A minibinder for a Nocardia acetyltransferase

The binder covers a mostly helical surface of a Nocardia acetyltransferase protein. A small nonpolar patch of proline, tryptophan and methionine lies between a group of arginines at one end and, at the other, acidic side chains and a loop bearing valine and tyrosine. The binder has 72 residues and lays two helices across this surface.

Target sequence: MTEIVLRYAAEEDLPELWAMLRQSASSLGAESEFTVSMRGLREGLFGQTPELSVLVAARVYEVCGMATFYPVYSTWHGRRGIHLEDLYVLPAYRRIGVGSMLVGGLAQVALDRAYTHVRWTVRGRSTGAIDFSGSLGARYVGNTDHYDLSGAELLDAAAETRPPEESR

Starting binder: NEAEELIKKIKILIKAMKFLKKSVFKLVDEILDDDDDEGSEDEAEILLEIFNFIRKILKKEINKLKKALKKQ

Folding the sequences together gives this model.
């Protein structure tokens, strides 16, 4: 009766998006690491300076799946692209093409912006995520290690350095 | 006829689900705007769980009606 359509997320989607992000973290065994509040997510997605973009695959009455993303620039290749941060589809809507629809939507956004690619990482060498990536024609491009400087260490590093001088 | 009545019922349930989605957001948004931060996230989570339960019931009924419509 109602079709699943691809669109940008709207404020009305906030509770569903929050729940999906929590479910996504849970599916990775990381629910205890999920500390994003609904208030914080509301600001990050729909505030004055949005920090993250979201496409949804949705019916008129519910979000079926979502893709969170942001633009990136590769200094080595001089190319702009989209980094796909989260991709999650509700269990009831899996294996009917919603995931492919969302990535296809990101490809459309990239092409509309004259960007050249959509990039993502696969956590823990998940066979399902690797198979899905390959089915889209995505190419493995290698590993990178990620480091985090936070808390007291961030404060200490900042305190030991003169602030950057303003540009003229 | 029976097909027309089934379609009408399905449309009513879809409207109810759209209303539910809007209502949940409005209540959550008001709760999150409350200056008393302690417990407001928990209240929003509980509200969301209740509305998801109601949504699941409405979806089951819509699916029953869709199956009945196919047999018409």
């Amino acid at each position: 009766m109602t079709e699943i359509v691809l669109r940008y997320a709207a404020e009305e989607d906030l509770p569903e998006l929050w729940a999906m992000l929590r479910q996504s973290a849970s599916s990775l065994g990381a629910e205890s690491e999920f500390t994003v509040s609904m208030r914080g997510l509301r600001e990050g997605l729909f505030g004055q300076t949005p920090e993250l973009s979201v496409l949804v695959a949705a019916r008129v009455y519910e979000v079926c799946g979502m893709a969170t993303f942001y633009p990136v620039y590769s200094t080595w290749h001089g190319r702009r692209g989209i980094h796909l941060e989260d991709l999650y589809v509700l269990p009831a809507y899996r294996r009917i093409g919603v995931g492919s629809m969302l990535v296809g939507g990101l490809a459309q956004v990239a092409l509309d912006r004259a960007y050249t690619h959509v990039r993502w990482t696969v956590r823990g060498r998940s066979t399902g995520a690797i198979d899905f990536s390959g089915s889209l024609g995505a190419r493995y491009v290698g590993n990178t290690d990620h480091y985090d400087l936070s808390g007291a260490e961030l404060l200490d590093a900042a305190a030991e350095t003169r602030p950057p001088e303003e540009s003229r | 006829n029976e097909a027309e009545e089934l379609i009408k019922k399905i449309k009513i349930l879809i409207k109810a689900m759209k209303f539910l989605k809007k209502s949940v957001f409005k209540l959550v948004d008001e709760i999150l705007d409350d200056d008393d931060d302690e417990g407001s996230e928990d209240e929003a989570e509980i509200l969301l769980e209740i509305f998801n339960f109601i949504r699941k019931i409405l979806k089951k009924e819509i699916n029953k009606l869709k199956k009945a419509l196919k047999k018409q």

At the outset, binder helix 1 runs from Ile14 and Met17, against target Tyr61, to Leu32 and Asp33, beside target Arg42. Helix 2 comes back from Glu41, at target Met38 and Arg39, to Arg55 and Lys59, at target Glu16 and Glu62. All structures and binding effects here are computed, not measured. Each mutant is made from the current lead, the best binder so far, and compared with it. Residues belong to the binder unless assigned to the target.

1. D29V+E41R+L69H. Asp29 forms a salt bridge with target Arg42. Glu41 pairs with target Arg39 and hydrogen-bonds to the backbone there, while Leu69 has no lasting contact. If these mutations are made, the binder is predicted to bind far worse. No reliable binding geometry emerges. Removing two acids and adding an arginine near the target's arginines probably replaces attraction with repulsion, though the individual effects cannot be separated.

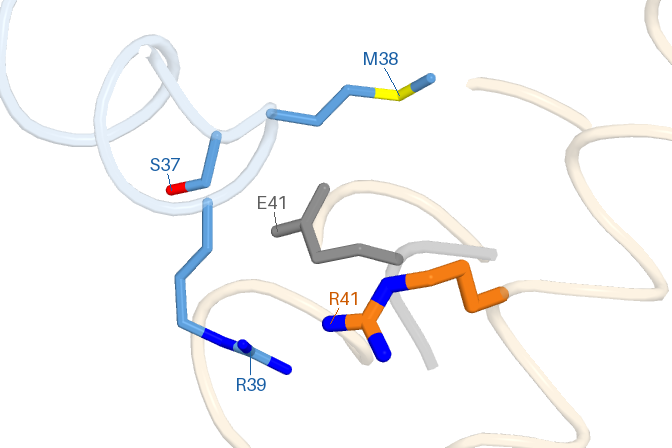
E41R is overlaid on the earlier pose near target Ser37, Met38 and Arg39, with the old side chain gray, the new one orange and target residues blue. Throughout, dashed lines are the polar contacts of just the one model drawn; some don't hold up in repeat predictions, and the text doesn't count them.

2. R55K. Arg55, on helix 2, lies against target Glu16 and forms a salt bridge with it. In simulations of the complex, this mutant is predicted to bind more favorably, and it becomes the current lead. Lys55 bridges to both target Glu16 and Glu62, although Lys18 and Lys59 each give up some packing. The shorter side chain may place its charge better between the two acids.

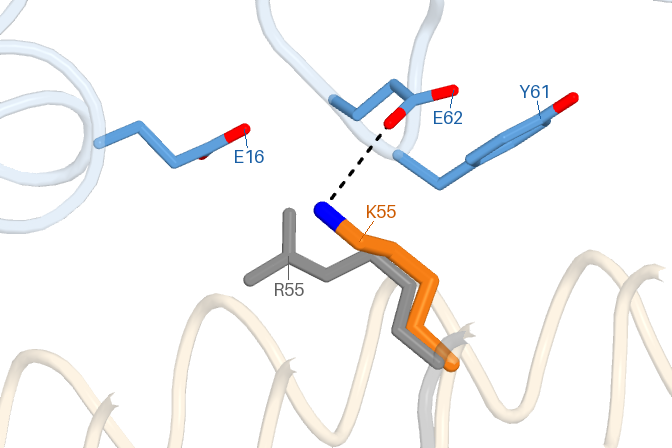
R55K is shown with target Glu16, Tyr61 and Glu62.

3. K18I+L32E+D37L. Lys18 touches target Val60, Leu32 nestles among target Met38, Arg39 and Arg42, and Asp37 grazes that same Arg39. Checked in silico, this looks like a large downgrade. The binder has no well-defined placement. Putting a charge where leucine covers nonpolar atoms could be costly, but either of the other mutations may contribute.

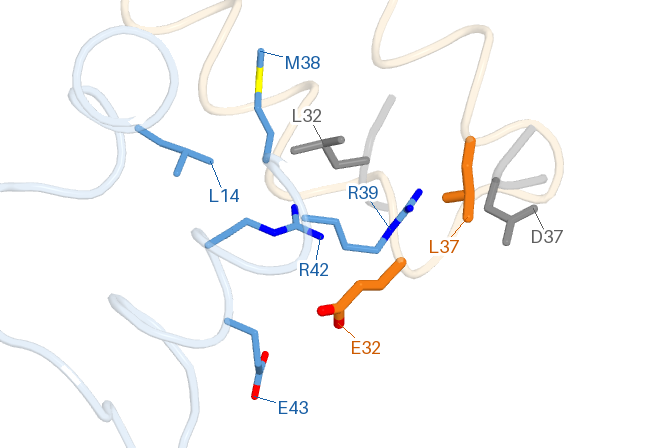
L32E and D37L are overlaid on the earlier pose near target Met38, Arg39 and Arg42.

4. D29S+F51I+K59P. Asp29 pairs with target Arg42, Phe51 brushes target Tyr61, and Lys59 rests on that tyrosine while pairing with target Glu62. This mutant is expected to bind far less tightly than the current lead. Its docking is uncertain. Two salt bridges become impossible, and proline, which lacks a backbone hydrogen-bond donor, may also distort helix 2.

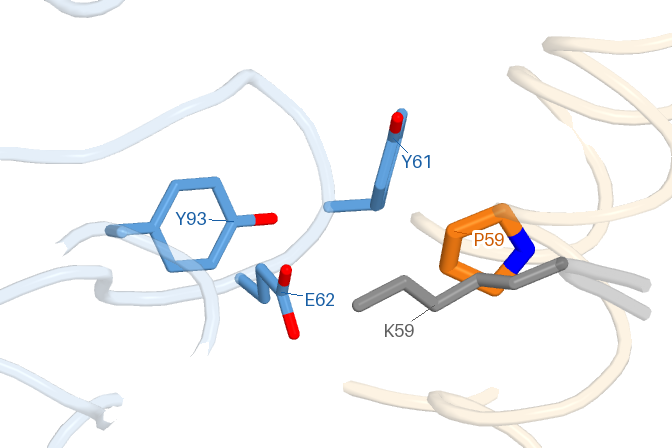
K59P is shown with target Tyr61, Glu62 and Tyr93.

5. K22S+V28I+L32F. Along helix 1, Lys22 just reaches target Glu12, Val28 sits on target Pro15, and Leu32 fits against target Met38, Arg39 and Arg42. Our calculations indicate that the combination strongly disfavors complex formation. There is no dependable complex to inspect. A rigid ring may fit poorly in the leucine's place, though this mutant does not isolate that effect.

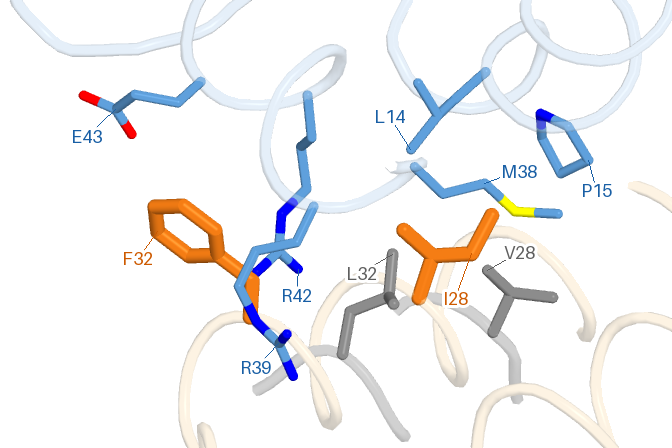
L32F and V28I are overlaid on the earlier pose near target Pro15, Met38, Arg39 and Arg42.

6. K18M+F25L+E41D. Lys18 contacts target Val60, Phe25 lies over target Glu11 and Glu12, and Glu41 hydrogen-bonds to the backbone of target Met38 and Arg39. With these mutations, predicted binding is far worse. The model finds no convincing arrangement. Aspartate keeps the charge but may fall short of the backbone, and leucine offers less surface than phenylalanine.

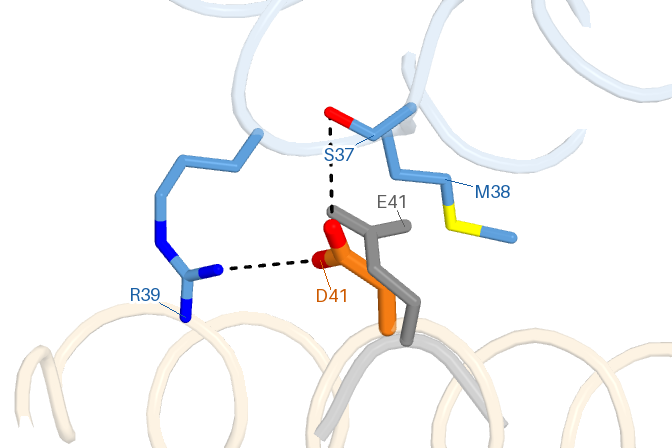
E41D is shown with target Ser37, Met38 and Arg39.

7. K18V. Lys18 leans on Val60 in the target's loop. In simulations, the mutant is predicted to bind about as favorably as the current lead, which stays in place. Val18 touches both target Val60 and Tyr61, and Val24 meets target Pro15. However, Lys55 loses its salt bridge to target Glu16, and both it and Lys21 lose some packing, so gains and losses plausibly cancel.

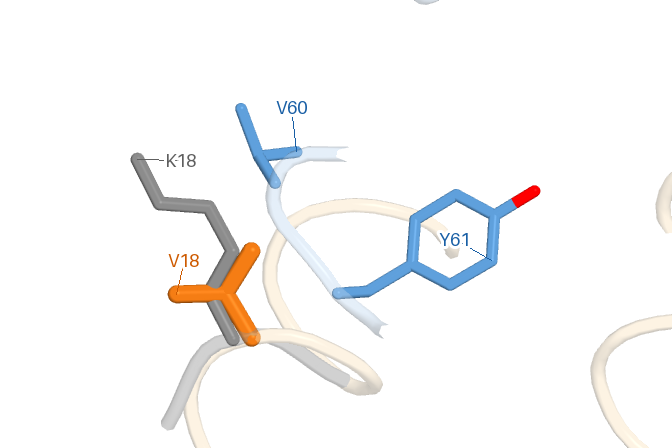
K18V is shown with target Val60 and Tyr61.

8. L32E. Leu32, near the end of helix 1, lies against target Met38, Arg39 and Arg42. On a computational check, this looks like a severe downgrade. The single mutation is enough to leave the binder without a settled position. An acid might seem suited to two arginines, but this site probably uses their aliphatic stems and the methionine as a nonpolar surface.

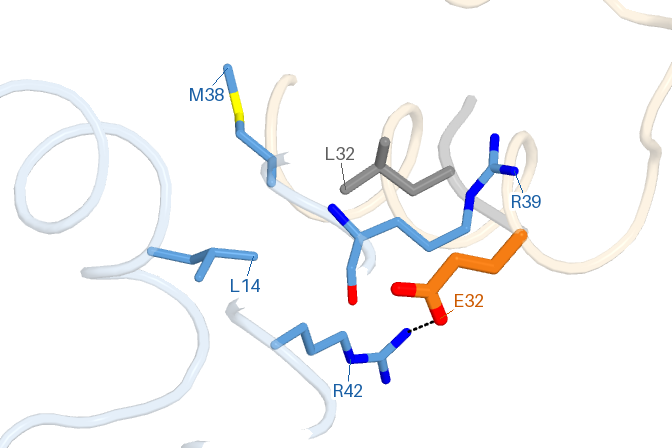
L32E is shown with target Leu14, Met38, Arg39 and Arg42.

9. I14E+D29R+D37L+K55Y. Ile14 touches target Thr2, Asp29 pairs with target Arg42, Asp37 skims target Arg39, and Lys55 bridges target Glu16 and Glu62. This mutant is predicted to bind much less tightly. No trustworthy complex results. Charge matching likely suffers at both ends, with a new arginine facing a target arginine and a neutral tyrosine facing the acids.

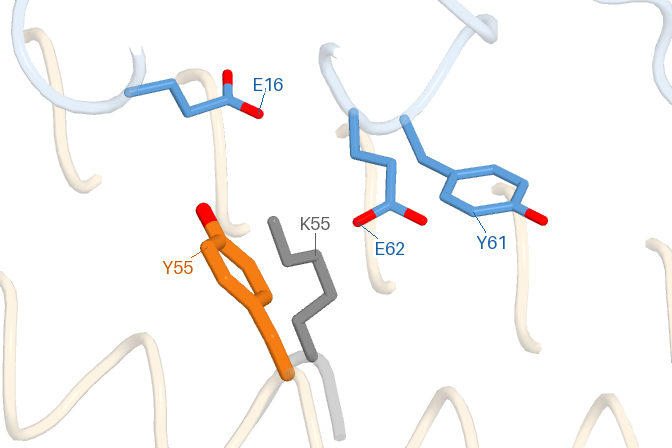
K55Y is shown with target Glu16, Tyr61 and Glu62.

10. K18L+D29Q+D33Q+E45M. Lys18 contacts target Val60, both aspartates pair with target Arg42, and Glu45 lies on target Trp18 while pairing with target Arg22. The calculations indicate that this set strongly disfavors the complex. The binder's orientation is unresolved. Neutralizing three acids that face arginines is the likeliest cause, though their separate shares are unknown.

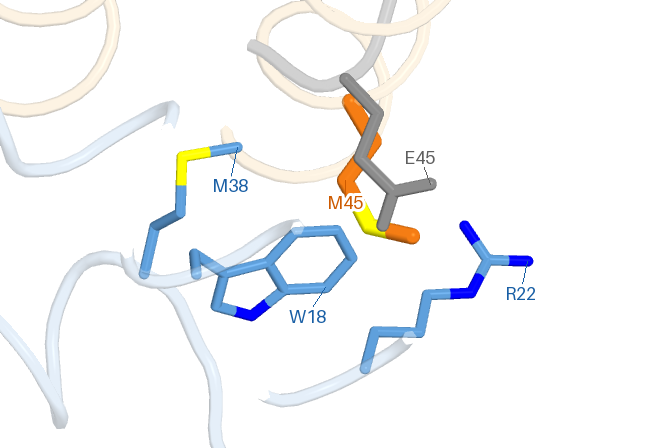
E45M is shown with target Trp18, Arg22 and Met38.

11. M17F+D29S+E45D. Met17 rests on target Tyr61, while Asp29 and Glu45 pair with target Arg42 and Arg22, respectively. If all three change, the binder is expected to bind far worse. New contacts cannot be assigned reliably. Serine removes a charge, aspartate shortens the reach of another, and phenylalanine may crowd the tyrosine.

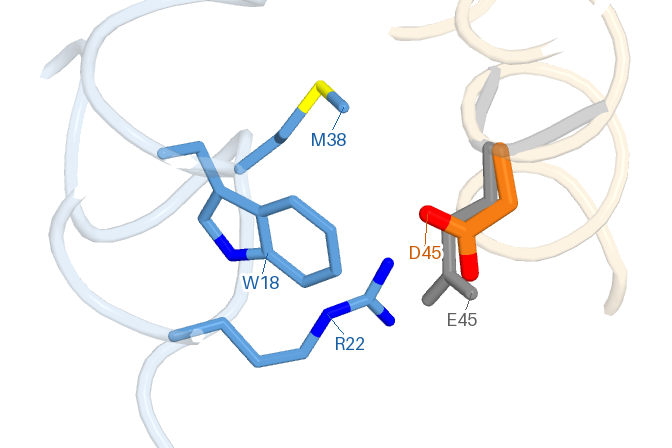
E45D is shown with target Trp18, Arg22 and Met38.

12. D29W+S40Q+E45M+K55R. Asp29 and Glu45 pair with target arginines, Ser40 hydrogen-bonds to target Arg39, and Lys55 engages target Glu16 and Glu62. The mutant's modelled binding is far less favorable than that of the current lead. It has no clear docking mode. The starting binder docks with Arg55, so that reversion alone seems insufficient, and I suspect the two lost acids.

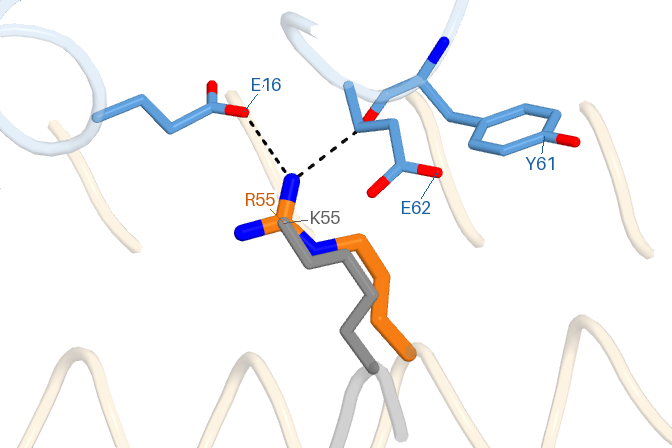
K55R is shown with target Glu16, Tyr61 and Glu62.

13. K59N. Lys59 lies along target Tyr61 and forms a salt bridge with target Glu62. Checked in silico, this looks like a downgrade. Asn59 makes only a hydrogen bond to that glutamate. Elsewhere, Leu48 gains target Ala19 and Ile14 loses target Thr2. A short, neutral amide probably cannot replace lysine's combination of reach and charge.

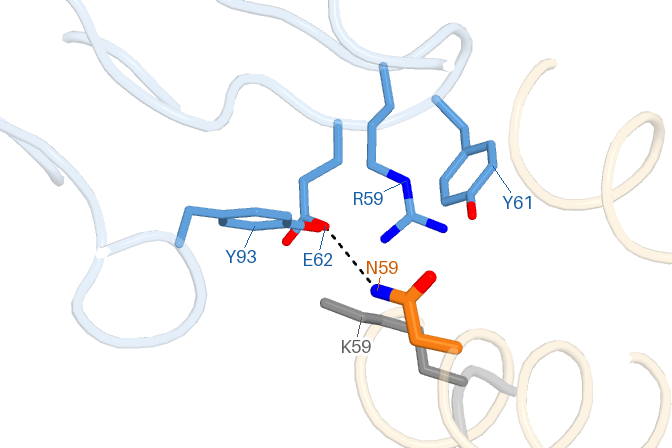
K59N is shown with target Arg59, Tyr61, Glu62 and Tyr93.

14. F51Q. Phe51, on helix 2, makes only glancing contact with target Tyr61. Taken alone, this mutation is predicted to tighten binding, and it joins R55K in the current lead. Gln51 itself scarcely reaches target Glu16, but Lys21 now packs against target Asp13 and Phe25 against target Leu14. A polar residue may suit these acidic surroundings and let helix 1 settle, although its own contacts do not explain the gain.

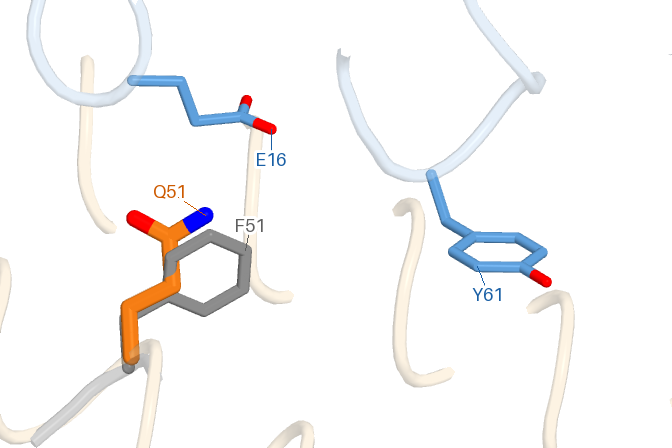
F51Q is shown with target Glu16 and Tyr61.

15. M17L+F25W+V28I. On helix 1, Met17 touches target Tyr61, Phe25 covers target Glu11, Glu12 and Leu14, and Val28 meets target Pro15. Our calculations indicate that the combination favors complex formation, and all three mutations are carried forward. Leu17 and Ile28 keep the same partners, while Trp25 extends to target Pro15. Broader coverage may outweigh Leu48 losing target Trp18 and Asp29 approaching the like-charged target Glu11, but no single mutation can take the credit.

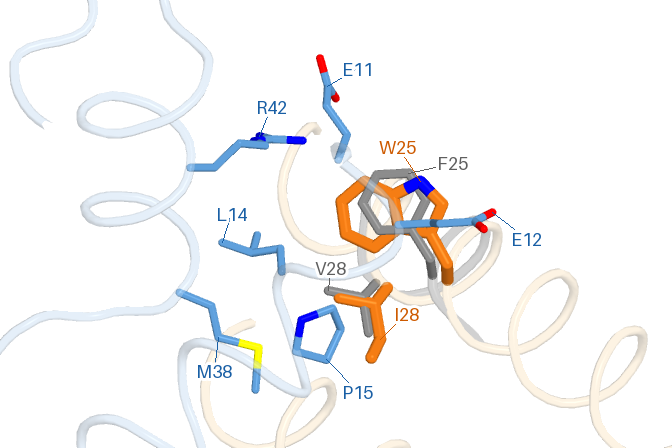
F25W and V28I are shown with target Glu11, Glu12, Leu14 and Pro15.

16. I28L. Ile28 shares target Pro15 with Trp25. If leucine takes its place, the binder is predicted to bind worse, so isoleucine stays. Leu28 adds target Met38 and Leu48 regains target Trp18, but Trp25 trades target Pro15 for target Arg42, and Glu41 loses a hydrogen bond to target Ser37. Moving the side chain's branch point seems to disturb its neighbors more than the new contacts repay.

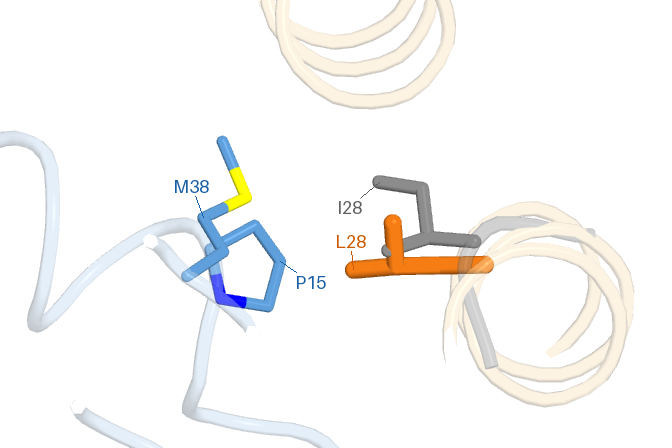
I28L is shown with target Pro15 and Met38.

17. K64R. Lys64, late in helix 2, makes no persistent contact with the target. In simulations, the mutant is predicted to bind about as favorably as the current lead, and it is not kept. Arg64 is equally uninvolved, although Lys66 picks up target Met1. Conserving a charge away from the interface presumably changes little.

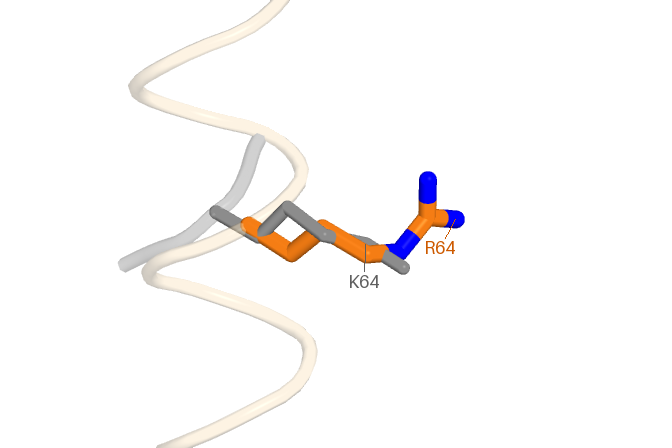
K64R is shown with no target residue near enough to draw.

18. K18V+D35G+S40A+E41Q. Lys18 touches target Val60, and Asp35, in the connecting loop, has no regular partner. Ser40 hydrogen-bonds to target Arg39, while Glu41 pairs with that arginine and bonds to target Ser37 and the adjoining backbone. Checked in silico, this looks like an upgrade, and it becomes the current lead. Val18 adds target Tyr61, and Ala40 makes little contact. Gln41 loses the salt bridge but keeps a hydrogen bond to the backbone of target Met38. Target Arg39 instead pairs with binder Asp37 and makes a backbone hydrogen bond with binder Gly35. A more flexible loop may allow this exchange. K18V was neutral in an earlier lead, and the other mutations are not isolated.

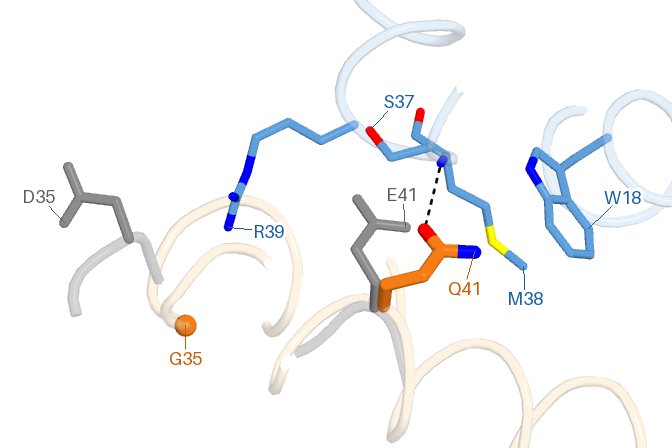
E41Q and D35G are shown with target Trp18, Ser37, Met38 and Arg39.

The best design overall is mutant 18, which carries M17L+K18V+F25W+V28I+D35G+S40A+E41Q+F51Q+R55K. It is predicted to bind far better than the starting binder, with a confidently modelled interface.

Final binder: NEAEELIKKIKILIKALVFLKKSVWKLIDEILDDGDDEGAQDEAEILLEIQNFIKKILKKEINKLKKALKKQ

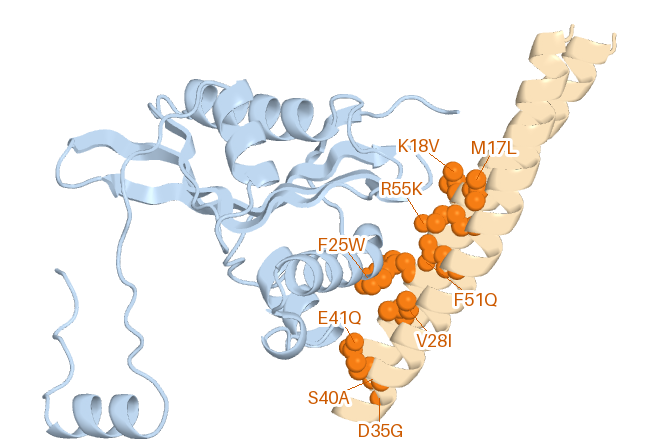
The whole final complex has the target in pale blue, the binder in pale orange and the side chains that differ from the start as orange spheres.

The predictions favor a nonpolar stripe along binder helix 1: Leu17 and Val18 at the target's Tyr61 loop, Trp25 and Ile28 over target Pro15, and Leu32 against target Met38, Arg39 and Arg42. Single mutations support leucine over glutamate at 32 and isoleucine over leucine at 28. The case for tryptophan at 25 comes only from a combination.

Around that stripe, they favor complementary charges. Binder Asp29 and Asp33 face target Arg42, Asp37 faces target Arg39, and Glu45 faces target Arg22. Every mutant that changes Asp29 or Glu45 fares far worse, though neither is changed alone. On the acidic side, binder Lys21 pairs with target Asp13 and Glu16, while Lys55 and Lys59 pair with target Glu62. Lysine is preferred to arginine at 55, and glutamine to phenylalanine at 51. At 41, the length to hydrogen-bond to the target backbone appears to matter more than charge, at least when other residues engage target Arg39.

The changes to avoid, on these predictions, are an acid at 32, a short neutral residue at 59, proline within helix 2, and the removal or reversal of acids that leaves the target's arginines without partners.